# Minibinder variants against a Sphingomonas DUF3833 protein

The target is a DUF3833 domain-containing protein from Sphingomonas.

Target sequence: MRAAAAAAGVLLLNGCATSIQLPAAPGARFDPIAFFTGRSHGEGTLDTVSGSPVRVAVDSVGTRQGAMLVLDQTIRRGTKPPSVRRWTMRLVAPGRYTGTLTDAAGPVTGNVDGPRATIRYTMKNGMQVEQQLALQNDGRTLLNHLQVRRFGLRLATLTETIRKLD

Its site combines nonpolar strand residues, including Met127, Val148, Leu153 and Leu155, with loops carrying Val49, Ser50 and Phe151. Arg77, Lys80, Asn125 and Arg150 add charged and polar groups.

The starting binder is a helical protein of 72 residues: SKEAEDEFFRFFISVFSGLVRRYRTGGGEERAEAARMIEEYIELIDAAHREGYISAALKDRLKRASDRLLRQ

Predicted starting complex, target first:
Amino acid sequence: MRAAAAAAGVLLLNGCATSIQLPAAPGARFDPIAFFTGRSHGEGTLDTVSGSPVRVAVDSVGTRQGAMLVLDQTIRRGTKPPSVRRWTMRLVAPGRYTGTLTDAAGPVTGNVDGPRATIRYTMKNGMQVEQQLALQNDGRTLLNHLQVRRFGLRLATLTETIRKLD
Amino acid sequence: SKEAEDEFFRFFISVFSGLVRRYRTGGGEERAEAARMIEEYIELIDAAHREGYISAALKDRLKRASDRLLRQ
Repeated sequence: MRAAAAAAGVLLLNGCATSIQLPAAPGARFDPIAFFTGRSHGEGTLDTVSGSPVRVAVDSVGTRQGAMLVLDQTIRRGTKPPSVRRWTMRLVAPGRYTGTLTDAAGPVTGNVDGPRATIRYTMKNGMQVEQQLALQNDGRTLLNHLQVRRFGLRLATLTETIRKLD
Repeated sequence: SKEAEDEFFRFFISVFSGLVRRYRTGGGEERAEAARMIEEYIELIDAAHREGYISAALKDRLKRASDRLLRQ
């Protein structure tokens, strides 16, 4: 079974061939607020429908404000000018987070299960994003597999390694 | 890659053709929904190009094929 375009097709995020289970630290618990408080740096490769894979670098600074994380990111994608975005995230139930993201149309949701997390949001331009995160054995490295879809059509995939610097 | 662009093109056009058929043969709410989805699929072409996910060449190819289907 494959995810198809929502209105006319059946392309969905499904548990069939499109799911990737990243390696993760056995027995660890991922705490996204603790991980992203302070500085972190991500590097990865963006694959799109067209063209060669593009390098991506993300510099992040997170600040805890009470029970909430505020995370500011500067994103460098290939030769494009840098762009910036801001996240907020807070815990609202065991393993469940909610927040905001620059240019997102609605809330960001996050679900943590042991060393893994899934983050979902929709951008104002209608692009649907899912991020799968996996904490590594050193507790300071996070793998991120991000997919961008619209109507079930996969438009881009980012594979990124994030390192906690502080 | 060329292979990824061809796969995207085939998938997009397969869905779009189905929407056009539903618009032409459907009545009432089904026709209205198909019309709305047709517009959203056309808008996706421009948004995906603006975001850098598809090339200008693929965008033009999709628009020409979509226009052809709408005229038939």

On binder helix 1, Phe8 lies against target Val49, Leu153 and Leu155. On helix 2, Met37, Glu40, Tyr41 and Leu44 gather around target Phe151. In the following loop, Tyr53 rests on the target's strands and makes backbone hydrogen bonds with its Val49 and Ser50.

All structures and binding outcomes here are computational estimates, and none has been measured. Each candidate is built from and compared with the best design so far, called the working design.

## Candidate 1: Y41V and A48L

With Y41V and A48L in place, the binder is predicted to fall far below the starting design. The model finds no reliable placement for it. Beforehand, binder Tyr41 leans on target Phe151, and binder Ala48 just reaches target Met127 and Leu155. Leucine may crowd a space suited to a methyl group, though the two swaps are not tested separately.

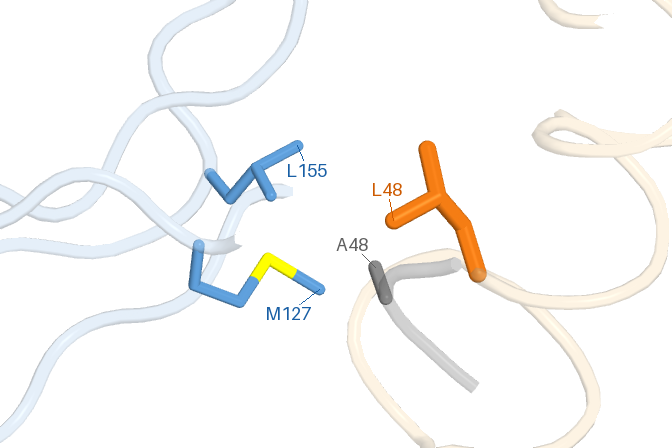
A48L beside target Met127 and Leu155, with the old side chain gray, the new one orange and target residues blue. Each close-up shows one of several predicted models, with close polar atoms joined by dashes; the description keeps to bonds found in a majority of the models.

## Candidate 2: F8I and E51Q

For F8I and E51Q, predicted binding deteriorates sharply, and no dependable complex forms. Isoleucine removes the ring that spans target Val49, Leu153 and Leu155. Glutamine removes the charge of binder Glu51, a hydrogen-bond partner of target Asn125. Since glutamine can still hydrogen-bond, the lost ring seems the likelier cause.

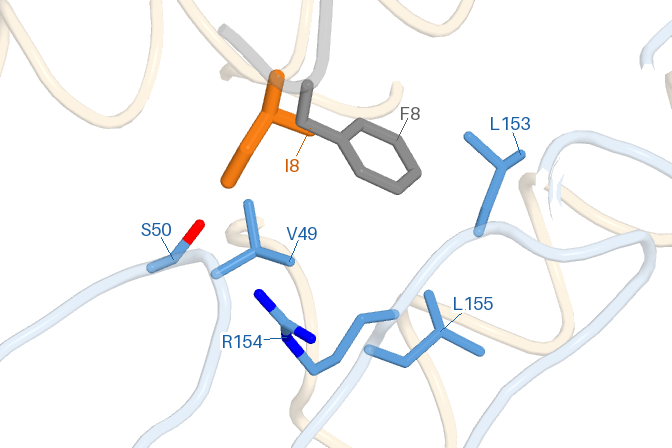
F8I laid onto the earlier design's pose, near target Val49, Leu153 and Leu155.

## Candidate 3: E40R, Y41H and L44H

Binding under E40R, Y41H and L44H is predicted to be severely impaired. All three original residues touch target Phe151, and binder Leu44 also meets target Met127 and Arg150. The variant's position is uncertain, but polar histidines plausibly make a poorer seat for the target's phenyl ring.

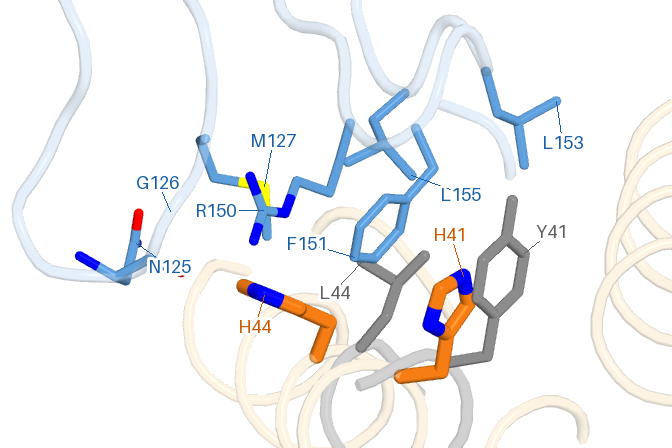
L44H and Y41H with target Met127, Arg150 and Phe151.

## Candidate 4: R22L and E40F

With R22L and E40F in place, the binder is expected to underperform the working design. Binder position 22 makes no lasting target contact in either form, while Phe40 touches target Phe151 just as the glutamate does. The added ring finds no new partner, and the contacts leave the decline unexplained.

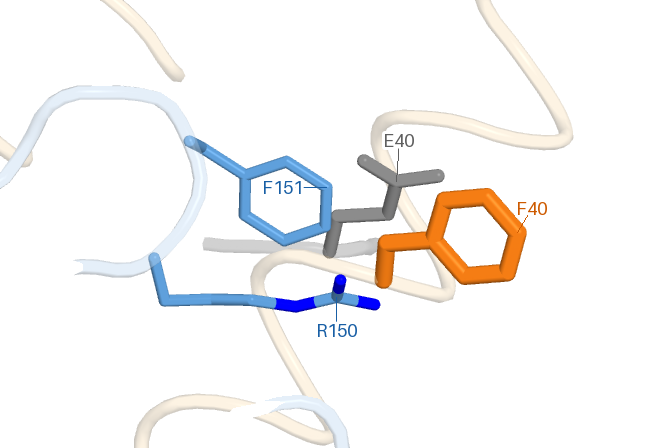
E40F beside target Arg150 and Phe151.

## Candidate 5: S1R, A47Y and Y53K

For S1R, A47Y and Y53K, computed binding deteriorates greatly, leaving no trustworthy pose. Binder Ser1 and Ala47 only graze the target, whereas Tyr53 covers target Met127, Val148, Leu155 and Ala156. Burying a charged lysine on that nonpolar patch would probably be costly, and a bulky tyrosine at binder position 47 may add crowding.

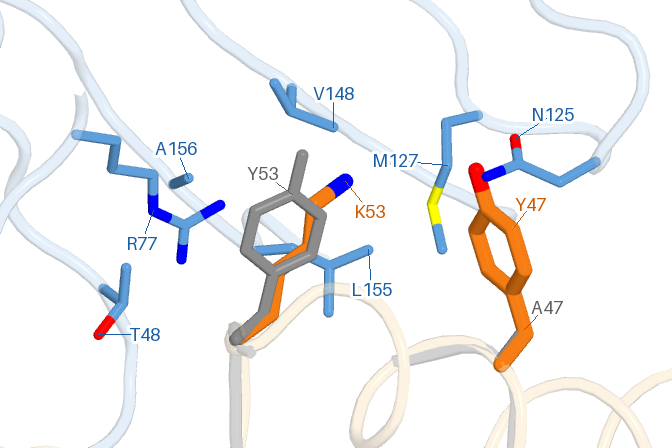
Y53K and A47Y laid onto the earlier design's pose, near target Met127, Val148, Leu155 and Ala156.

## Candidate 6: E39R and Y53F

Binding under E39R and Y53F is predicted to improve. Binder Phe53 keeps the tyrosine's nonpolar partners and backbone hydrogen bonds and adds target Thr48, while binder Glu51 now touches target Met127. Shedding the hydroxyl may suit this greasy patch. Binder position 39 has no stable contact before or after, although its charge reversal could contribute. Both swaps enter the working design.

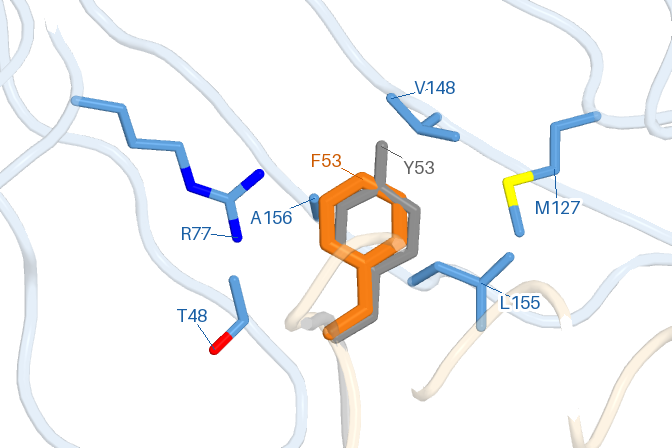
Y53F among target Thr48, Met127, Val148, Leu155 and Ala156.

## Candidate 7: F11E, Y41F and R50D

With F11E, Y41F and R50D in place, the binder is predicted to outbind the working design. Binder Glu11 only brushes target Leu153, but neighboring Phe12 takes over the contact. Binder Phe41 stays against target Phe151, and binder position 50 remains without a steady partner. The handover may explain why the binder can spare Phe11, but the gain cannot be assigned to one swap. All three are carried forward.

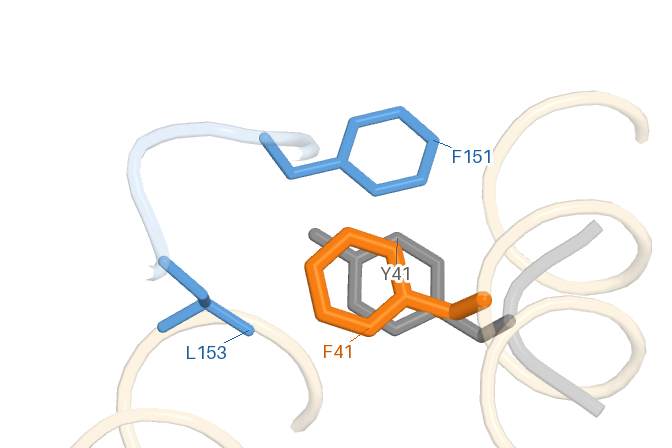
Y41F beside target Phe151 and Leu153.

## Candidate 8: F8Y, M37V and I54L

For F8Y, M37V and I54L, modelled binding drops steeply. Each new residue keeps its predecessor's target partners: Val49, Leu153 and Leu155 for binder Tyr8, Phe151 for binder Val37, and Val49 for binder Leu54. Binder Leu44 even gains contact with target Met127 and Phe151. The contacts do not account for the loss, though a hydroxyl among nonpolar groups is one possible cost.

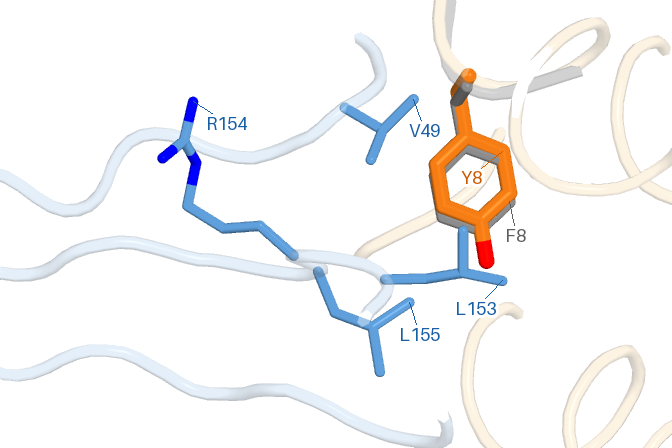
F8Y near target Val49, Leu153 and Leu155, with the old binder laid onto the new pose.

## Candidate 9: A48K and G52H

Binding under A48K and G52H is predicted to be badly impaired, with no settled placement. Binder Ala48 sits just within reach of target Met127 and Leu155, and binder Gly52 skims target Thr48 and Arg77. As in candidate 1, enlarging the alanine accompanies a large loss, which suggests limited room, although the histidine may share responsibility.

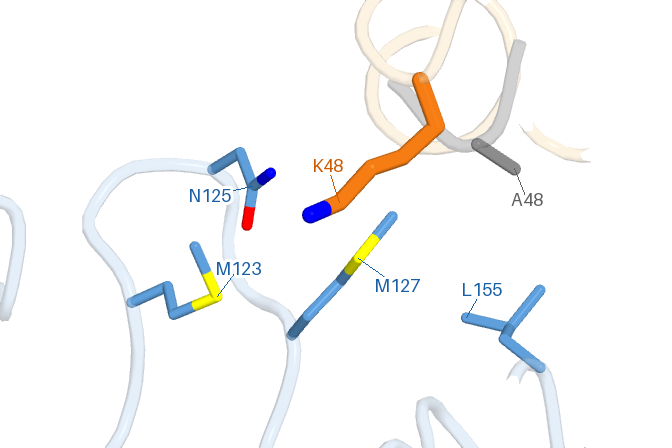
A48K laid onto the earlier design's pose, near target Met123, Asn125, Met127 and Leu155.

## Candidate 10: F8I, F41W and A47L

With F8I, F41W and A47L in place, the binder is predicted to trail the working design by a wide margin. Binder Ile8 keeps target Val49 but loses Leu153 and Leu155. Binder Trp41 and Glu11 pick up target Leu153, and binder Leu47 presses on target Asn125 and Met127, yet binder Phe12, Glu51 and Phe53 give up contacts. Together with candidate 2, this suggests that isoleucine is too short to replace the ring.

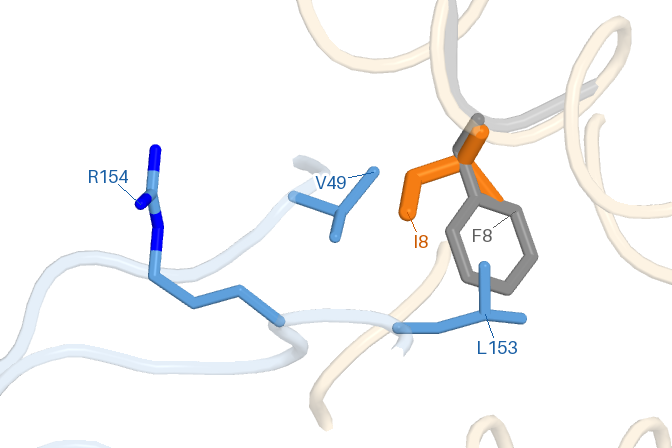
F8I near target Val49, Leu153 and Arg154, with the old binder laid onto the new pose.

## Candidate 11: M37E and F41K

For M37E and F41K, predicted binding deteriorates heavily. Both original side chains lie against target Phe151. Binder Glu37 loses that contact, while Lys41 keeps it and Leu44 joins in. Charged groups favor water, so they probably cover the target's ring less well than methionine and phenylalanine.

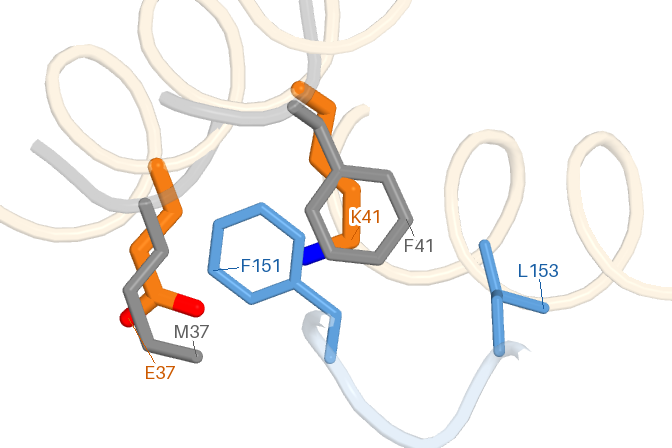
F41K and M37E with target Phe151 and Leu153.

## Candidate 12: A47T and F53D

Binding under A47T and F53D is computed to be greatly impaired. Binder Asp53 retains the backbone hydrogen bonds and its contact with target Leu155, but lets go of Thr48, Met127 and Ala156. Binder Glu51 also loses target Arg77 and Met127, while binder Thr47 settles against target Asn125 and Met127. Backbone pairing apparently cannot make up for a short, charged side chain on the nonpolar patch.

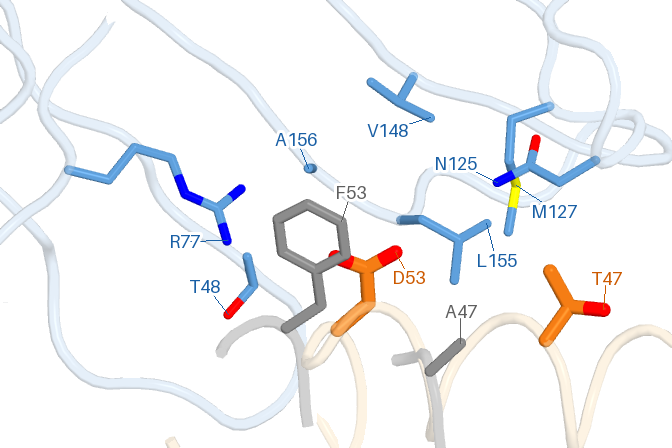
F53D and A47T near target Thr48, Asn125, Met127 and Leu155.

## Candidate 13: F41L and F53I

With F41L and F53I in place, the binder is predicted to roughly match the working design. Binder Leu41 still meets target Phe151. Binder Ile53 preserves the backbone pairing and touches target Thr48, Met127 and Leu155, trading Ala156 for Val49. Elsewhere, binder Leu44 gains target Met127, while binder Glu5, Phe12 and Glu51 lose contacts. Nonpolar bulk seems to matter more than aromaticity at the swapped positions. The working design stays unchanged.

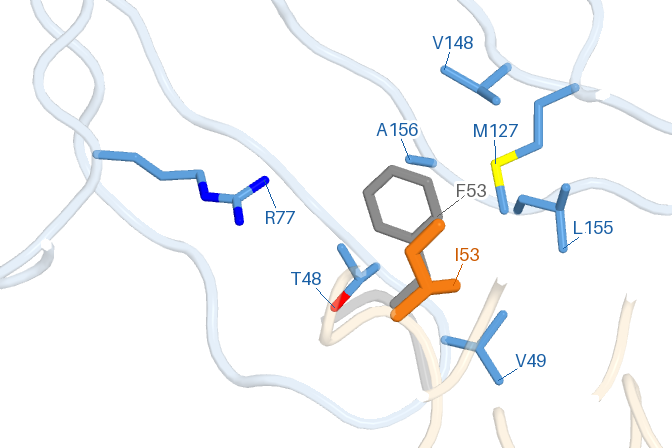
F53I among target Thr48, Val49, Met127 and Leu155.

## Candidate 14: E11H, F12L and E40L

For E11H, F12L and E40L, expected binding weakens sharply. Binder His11 and Leu12 both touch target Leu153, so it remains covered. In the working design, however, Glu40 forms a salt bridge with target Arg150 and rests on target Phe151, whereas leucine merely grazes the arginine. The missing charge pair is a plausible cause, consistent with the declines that accompany E40R and E40F.

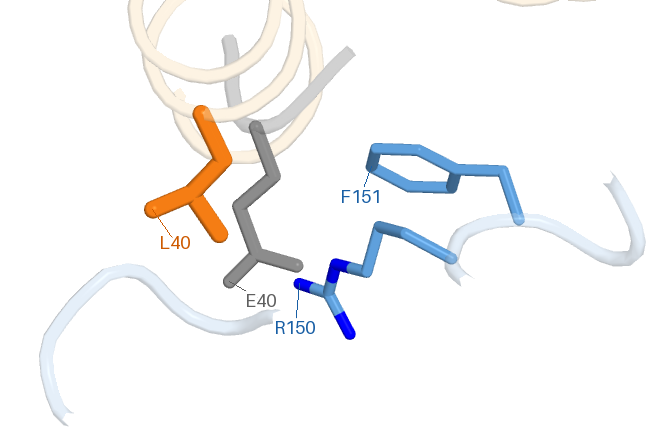
E40L beside target Arg150 and Phe151.

## Candidate 15: F8W, F41V and G52Q

Binding under F8W, F41V and G52Q is predicted to improve. Binder Trp8 still spans target Val49, Leu153 and Leu155, and adds a hydrogen bond to the backbone of target Arg154. Its ring NH offers a donor that phenylalanine lacks. Binder Val41 keeps target Phe151, and binder Gln52 reaches target Lys80.

Binder Val15, Leu44 and Leu58 gain target Leu153, Met127 and Val49, respectively, while binder Glu5 loses packing. No swap is isolated, and all three are carried forward. The tolerance of Val41 here points toward A48L as the problem in candidate 1.

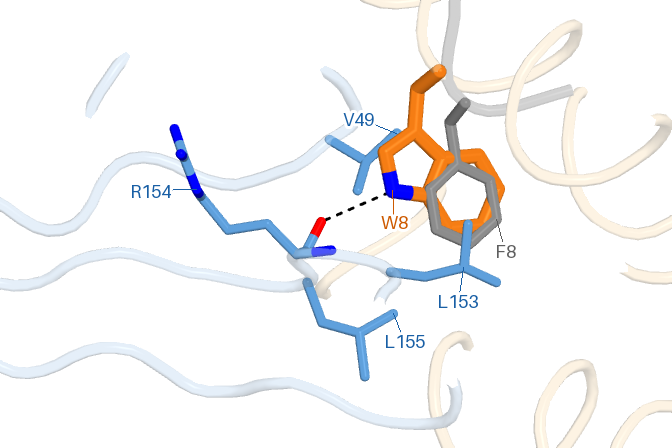
F8W with target Val49, Leu153, Arg154 and Leu155.

## Candidate 16: V41I, Q52Y and F53A

With V41I, Q52Y and F53A in place, the binder is predicted to fall far short of the working design, and it cannot be reliably positioned. The first two swaps alter residues facing target Phe151 and Lys80. The third strips away the ring covering target Thr48, Met127, Leu155 and Ala156. That is probably the largest cost, since alanine lacks the bulk that isoleucine supplies in candidate 13.

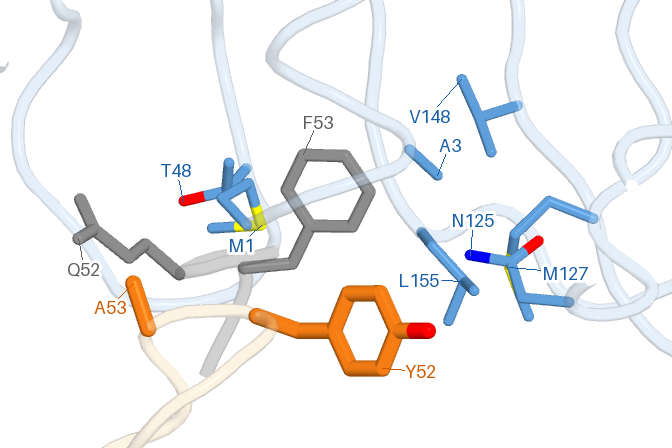
F53A and Q52Y with target Thr48, Met127, Val148 and Leu155.

## Candidate 17: W8Q and R39E

For W8Q and R39E, predicted binding deteriorates. Binder Gln8 keeps target Val49 and the hydrogen bond to Arg154, but loses Leu153 and Leu155. Binder Phe12 also leaves target Leu153. The hydrogen bond seems insufficient without the ring's broad surface, although the charge reversal at binder position 39, still without a lasting contact, may also matter.

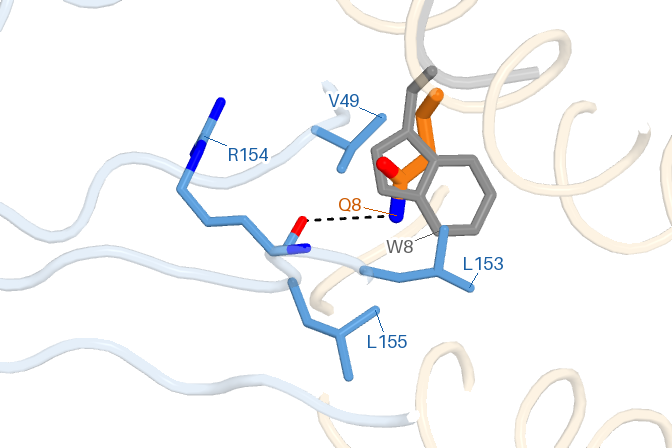
W8Q near target Val49, Leu153, Arg154 and Leu155.

## The final design

Candidate 15 is the best overall, with predicted binding far better than the start and a confidently modelled interface. Relative to the start, it carries F8W, F11E, E39R, Y41V, R50D, G52Q and Y53F.

Final sequence: SKEAEDEWFREFISVFSGLVRRYRTGGGEERAEAARMIREVIELIDAAHDEQFISAALKDRLKRASDRLLRQ

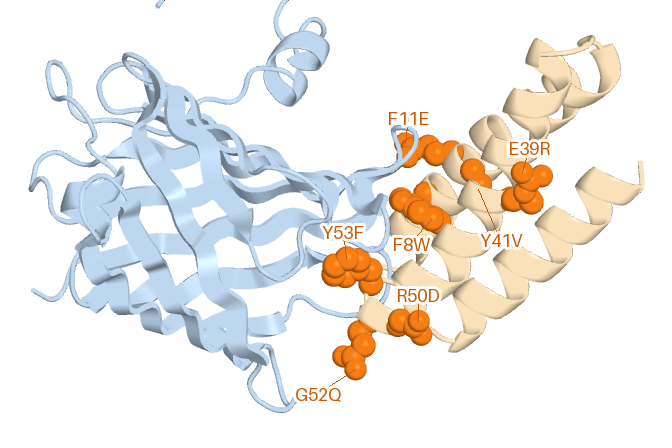
The whole final complex, with the target pale blue, the binder pale orange and side chains that differ from the start as orange spheres.

## What this target wants from a binder

Because every candidate combines swaps, preferences at single positions are inferences. The predictions favor two large nonpolar anchors. Binder position 8 suits tryptophan or phenylalanine across target Val49, Leu153 and Leu155, with tryptophan also bonding to the target backbone. Binder position 53 suits phenylalanine or isoleucine against target Met127 and Leu155, with its backbone paired to target Val49 and Ser50.

Around target Phe151, they favor methionine at binder position 37 and a nonpolar residue at 41, where valine, leucine and phenylalanine all appear acceptable. Binder Glu40 complements target Arg150, with binder Leu44 packing alongside.

They disfavor charged or very small residues at binder position 53, charges at 37 and 41, loss of the glutamate at 40, and enlargement of the alanines at 47 and 48. At binder position 8, isoleucine and glutamine cover too little, and tyrosine appears only in a much poorer candidate.